A tyrosine on a β-strand, with valine, leucine, histidine and glutamate side chains nearby, marked the site on this target, the single-stranded DNA-binding protein of a Chloroflexota bacterium.

Target sequence: MVNRVILVGRLTRDPEMVTTSKGTAIAKLRLATNFYSKDEDGNRVEDVQYLSLVAFGRLAEICREYLTRGRLIYAEGKLRTKEWDGKDGLRRYTTEVNLDQMHMIGPRPESADEPAAAVAEPVGAGV

Starting minibinder, 65 residues: SLEERQKERALLRLLRILRRFDARGGKEAARYMEKVSAVIIQFRTGMMALAEAQRHAAAFERKLQ

Every structure described here was computed, and every binding outcome was inferred from those models rather than measured.

On the binder's first helix, L11, L12, L15, L18 and R19 covered a patch formed by target V8, Y74, H103 and I105. On either side, E8 hydrogen-bonded to target Q101 and D22 formed a salt bridge with target R10. The second helix contributed E34, I40, I41 and R44. Each variant was made from, and compared with, the current lead, initially this starting design.

With L12→A/L15→K/R19→V, predicted binding suffered. L12 had rested against target H103, R19 against I105, and L15 against both of these and Y74. The variant could not be placed reliably on the target. A charge at position 15 was a plausible cause, although the mutations were not separated here.

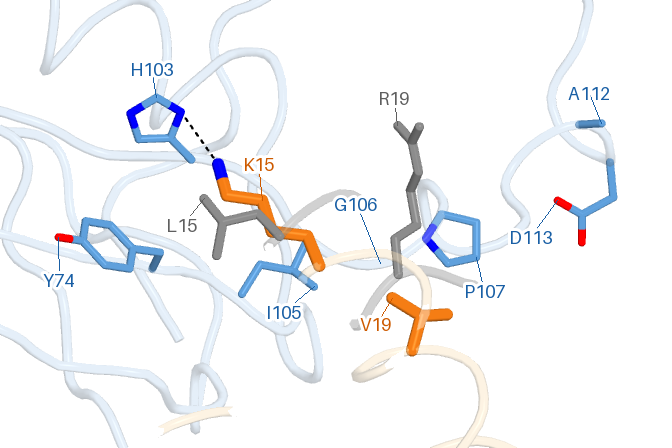
L15→K and R19→V, with old side chains gray and new ones orange, near target residues in blue, including Y74, H103 and I105. Each close-up shows one of several predicted models, with close polar atoms joined by dashes; the text goes by what most predictions agree on, which may be fewer bonds.

For the R44→I variant, the computed strength of binding shrank sharply. The binder's arginine had hydrogen-bonded to target Y74 and formed a salt bridge with E76. An isoleucine side chain can do neither, which probably explained why no well-defined complex emerged.

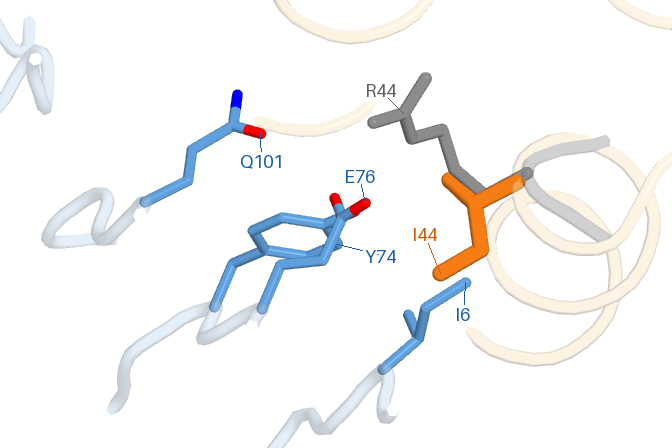
R44→I laid onto the earlier pose, beside target I6, Y74, E76 and Q101.

When L15→H was introduced, modelled binding weakened greatly. The leucine's packing against target Y74, H103 and I105 gave way to an uncertain placement of the whole binder. Like the earlier lysine, histidine brought polar nitrogen into a spot that apparently preferred hydrocarbon.

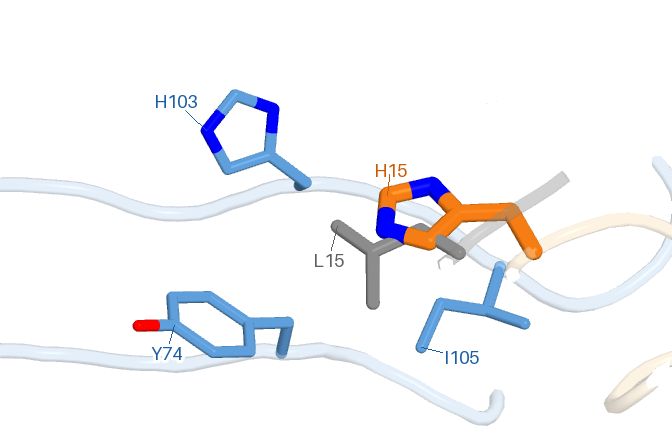
L15→H among target Y74, H103 and I105.

Predicted binding after R19→S remained comparable. Serine kept the arginine's contact with target I105 and added a hydrogen bond to the backbone of G106. Neither length nor positive charge seemed necessary here, and the starting design remained the current lead.

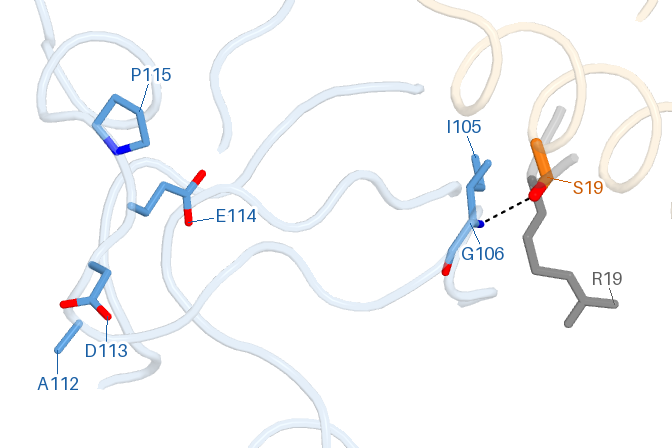
R19→S near target I105 and G106.

Variant L18→V was predicted to preserve affinity. Leucine had lain against target V8 and I105, whereas the shorter valine only grazed V8 and L72, and binder I41 lost contact with target I6. A smaller aliphatic residue appeared tolerable despite the looser fit, but it was not carried forward.

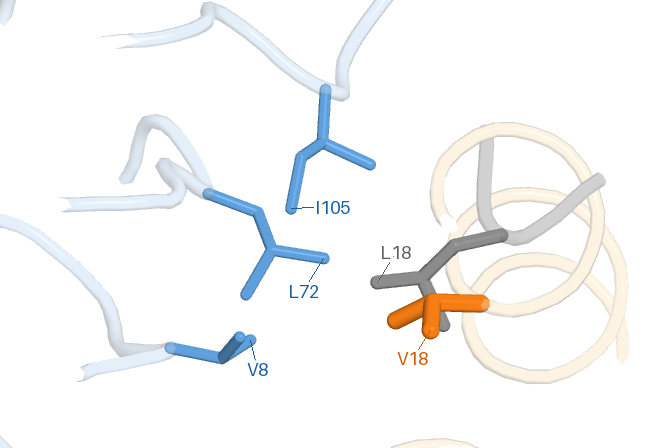
L18→V facing target V8, L72 and I105.

As for R19→V, computed binding was essentially unaffected. Valine retained target I105 and also met G106. The binder shifted, gaining contacts with target Q101 and H103 while losing some at Y36, L72 and I105. This tolerance pointed to the other mutations as the trouble in L12→A/L15→K/R19→V.

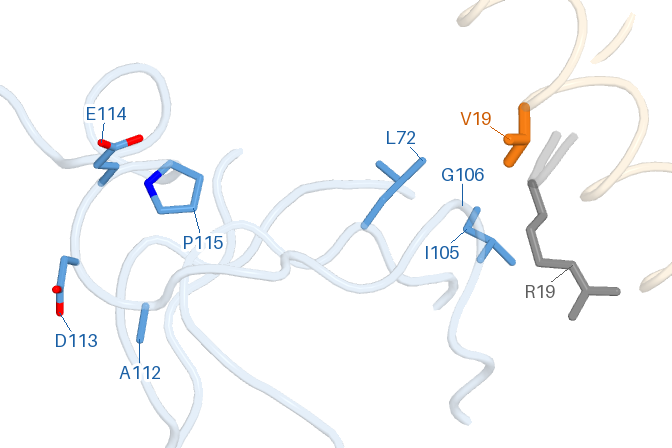
R19→V near target L72, I105 and G106.

For R19→I, the expected strength of binding persisted. Isoleucine reached target L72 as well as I105. The pose again moved, and among other exchanges binder R44 gained a hydrogen bond to target Q101 while D22 lost its salt bridge to target R10. Gains and losses may have cancelled, and the current lead stood.

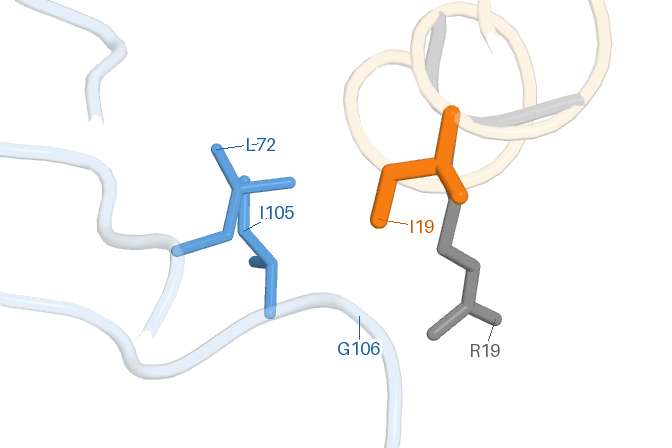
R19→I beside target L72, I105 and G106, with the old binder laid onto the new pose.

When L12→Y was introduced, modelled binding stayed about the same. Tyrosine leaned on target H103 just as leucine had. The ring and hydroxyl found no additional steady partner, and the mutation was not kept.

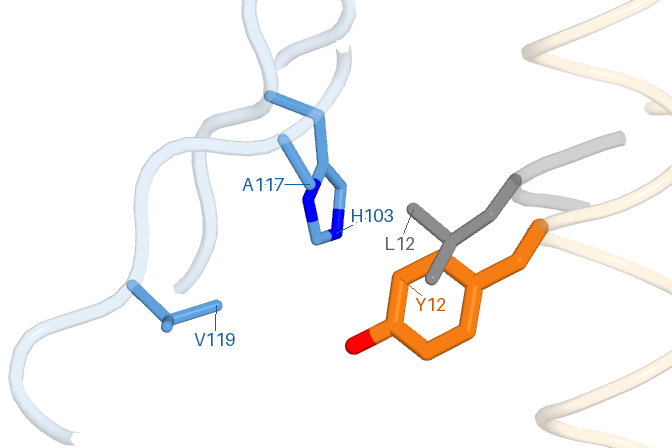
L12→Y with target H103, A117 and V119.

Predicted binding after L11→F improved. Leucine had touched only target Y74, but phenylalanine spanned Y74 and H103, and binder R19 gained a hydrogen bond to the backbone of target I105. A broad, flat ring plausibly fitted these aromatic neighbours better than a branched chain. This variant became the current lead.

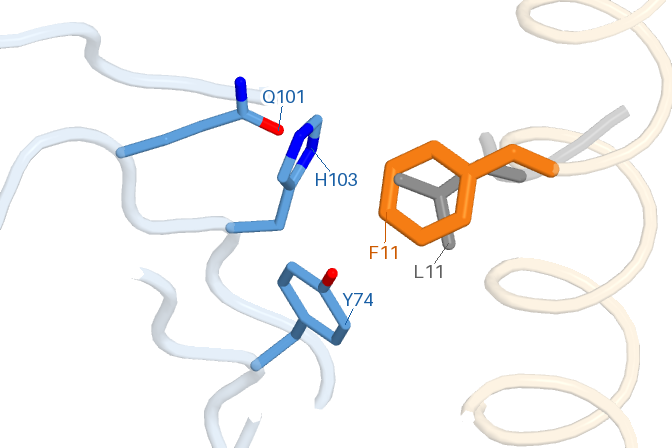
L11→F beside target Y74, Q101 and H103.

Variant E34→Q/S37→W/R44→V was predicted to lower affinity severely. Binder E34 had contacted target Y36 and the target's own R44, S37 had brushed V8, and binder R44 had bonded to Y74, E76 and Q101. No dependable arrangement remained. Given the result of R44→I, losing the arginine was a likely cause, though the bulky tryptophan may have contributed.

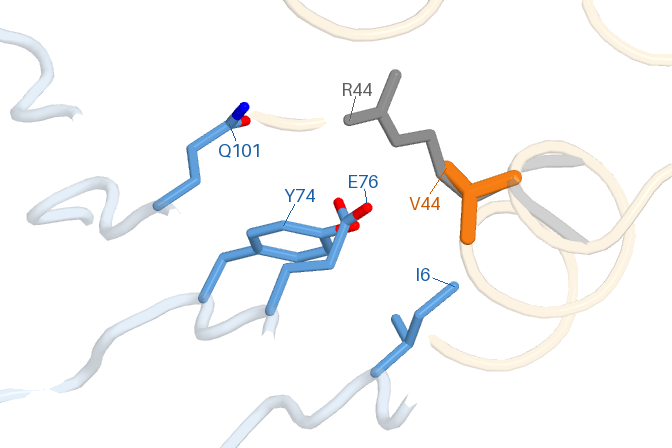
R44→V laid onto the earlier pose, with target I6, Y74, E76 and Q101.

With L18→K, computed binding suffered badly. In the current lead, this leucine sat against target L72 and I105, and with lysine the binder found no settled position. Those hydrocarbon side chains could presumably offer a charged group nothing in return for the water it would shed.

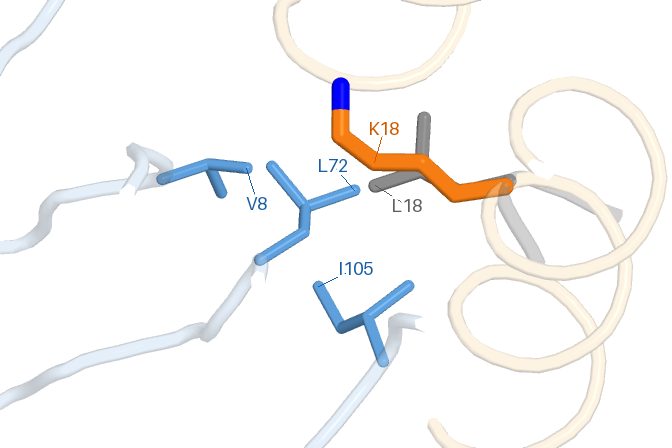
L18→K facing target V8, L72 and I105.

For E34→Q alone, the predicted strength of binding grew. Glutamine gave up the salt bridge to target R44 but kept the contact with Y36, added F35 and hydrogen-bonded to the Y36 backbone. Elsewhere, binder L18 met target V8 and binder K27 met target R44. An amide can donate a hydrogen bond as well as accept one, which may have suited the exposed strand better than a carboxylate did. Q34 joined F11 in the current lead.

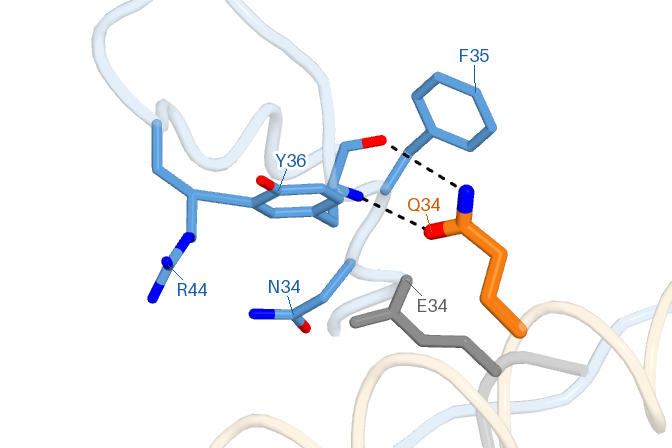
Binder E34→Q beside target N34, F35, Y36 and R44.

When F11→K/L18→M/S37→W was introduced, modelled binding weakened greatly. Lysine kept target H103 and hydrogen-bonded to Q101, but let go of Y74. Methionine preserved the contacts with target V8 and I105, and tryptophan pressed on V8, which serine had only skimmed. Binder I40 also left target Y74, and binder R44 lost its hydrogen bonds to Y74 and Q101. This retreat from the tyrosine was a plausible explanation, though no single mutation could be blamed.

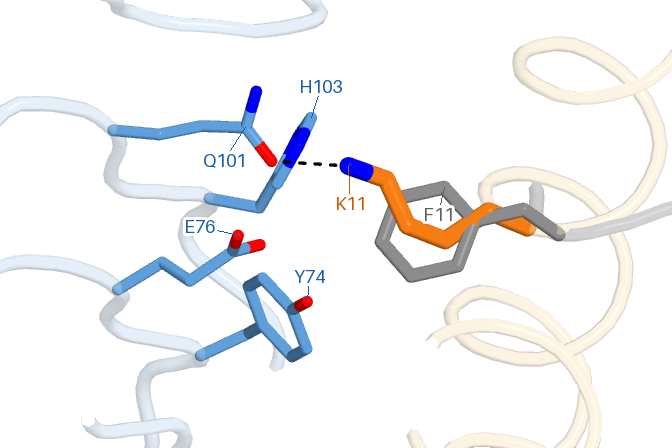
F11→K among target Y74, E76, Q101 and H103.

Predicted binding after F11→W/L12→R/K27→I deteriorated. Tryptophan still covered target Y74 and H103, and residue 12 remained at the fringe of H103. Isoleucine lacked the lysine's contact with target R44, and binder L15 slipped from target I105. The larger ring may have disturbed nearby packing, but its effect was not isolated.

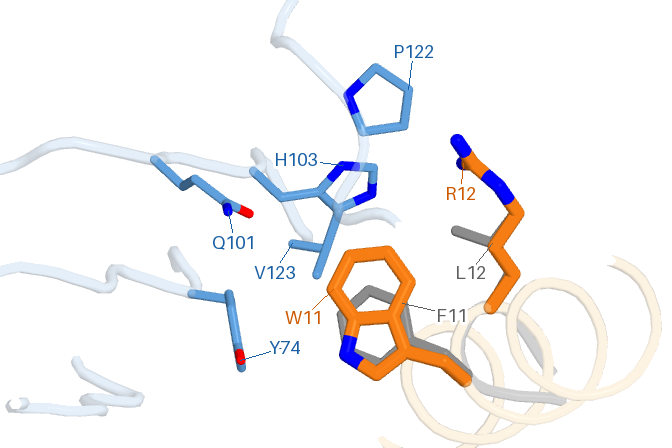
F11→W and L12→R near target Y74, Q101 and H103.

Variant L18→E/I40→Y/I41→W was computed to be strongly affinity-lowering. L18 had covered target V8 and I105, I40 had met Y74, and I41 had met I6. The new complex was too uncertain to interpret. A carboxylate on a nonpolar patch, crowding by the large rings, or both could have been responsible.

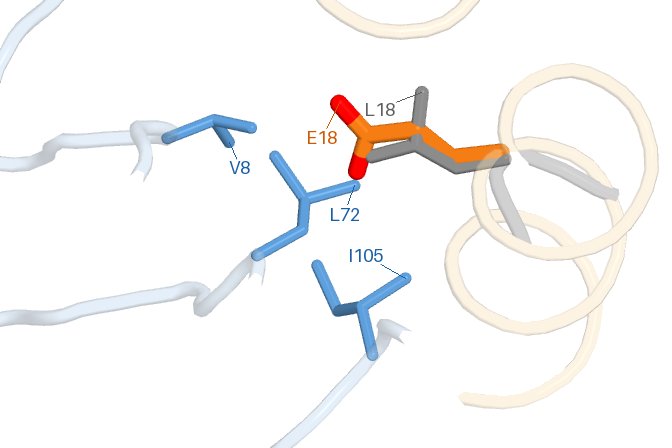
L18→E laid onto the earlier pose, facing target V8, L72 and I105.

With R19→G/K27→T/T45→S, predicted binding improved. Glycine kept only a faint contact with target I105, losing the arginine's packing and backbone hydrogen bond. T27 no longer reached target R44, and S45 grazed target I6 as threonine had. Binder R44 gained packing against target Y74, but the contacts did not clearly explain the improvement. All three mutations passed together into the current lead.

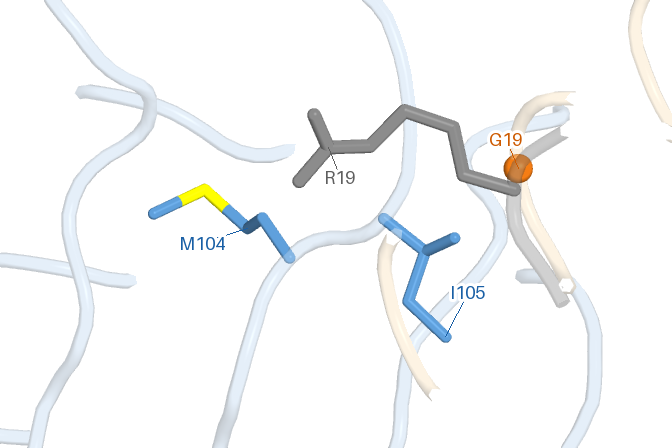
R19→G beside target M104 and I105.

For the L18→Y variant, the modelled strength of binding shrank steeply. Tyrosine touched the same target residues as leucine, V8, L72 and I105, but the binder moved, and its M33 and R44 lost their packing on target L72 and Y74, respectively. The hydroxyl-bearing ring was probably too large or too polar for a spot that had accepted valine.

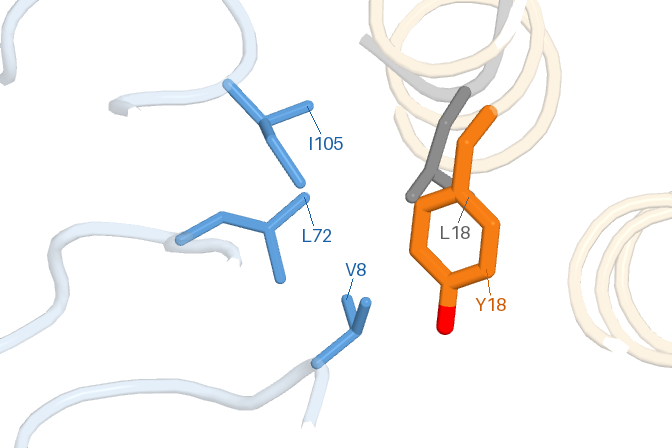
L18→Y facing target V8, L72 and I105.

When R9→A was introduced, expected binding stayed about the same. Neither side chain at this first-helix position made lasting contact with the target, consistent with a place outside the interface. The current lead kept its arginine.

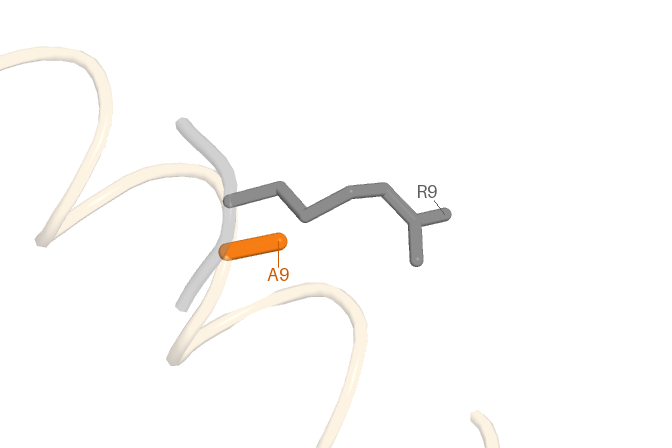
R9→A, with no target residue close enough to be drawn.

Predicted binding after M33→Y deteriorated markedly. Methionine and tyrosine both lay against target L72 from the second helix, so the contacts left the loss unexplained. A rigid ring may have fitted poorly where a flexible chain could adapt.

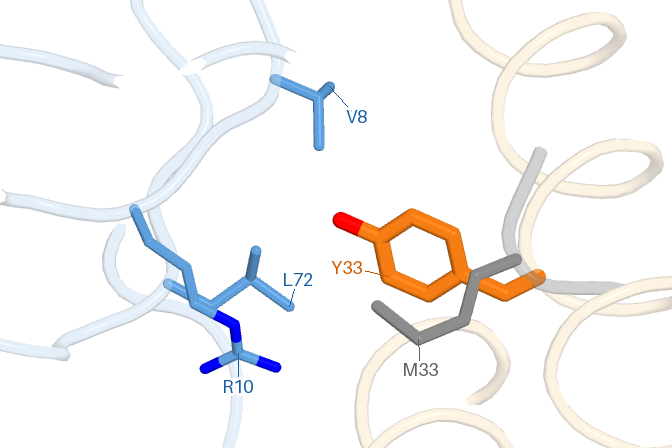
M33→Y near target V8, R10 and L72.

The best design overall carried L11→F/R19→G/K27→T/E34→Q/T45→S. It was predicted to bind far better than the starting design, through a confidently modelled interface.

Final sequence: SLEERQKERAFLRLLRILGRFDARGGTEAARYMQKVSAVIIQFRSGMMALAEAQRHAAAFERKLQ

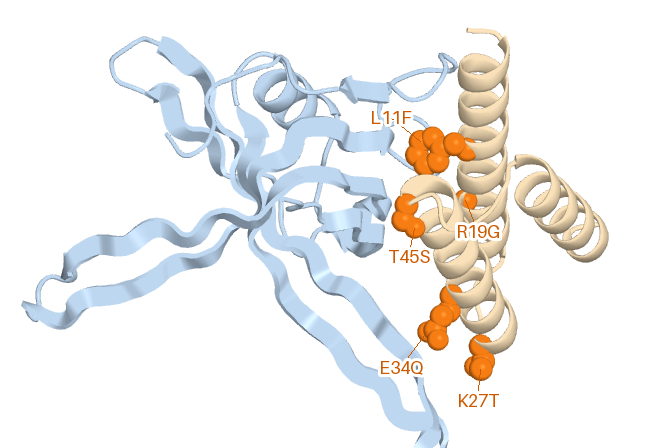
The final complex, with the target pale blue, the binder pale orange and side chains that differ from the start shown as orange spheres.

Taken together, the predictions favored a binder that surrounded target Y74 and covered the adjoining nonpolar surface. On the first helix, this meant phenylalanine at 11 against target Y74 and H103, leucine at 15 against those residues and I105, and leucine or valine at 18 facing V8 and L72. On the second, methionine at 33 lay on target L72 and isoleucine at 40 on Y74. The favored polar anchors were arginine at 44, engaging target Y74, E76 and Q101, and glutamine at 34, bonding to the backbone of target Y36. Binder D22 paired with target R10, although neither it nor I40 was varied alone.

Binder positions 9, 12 and 19 tolerated the single mutations tried. The predictions disfavored polar or charged residues at 15, a charge at 18, tyrosine at 18 or 33, and an aliphatic replacement for the arginine at 44.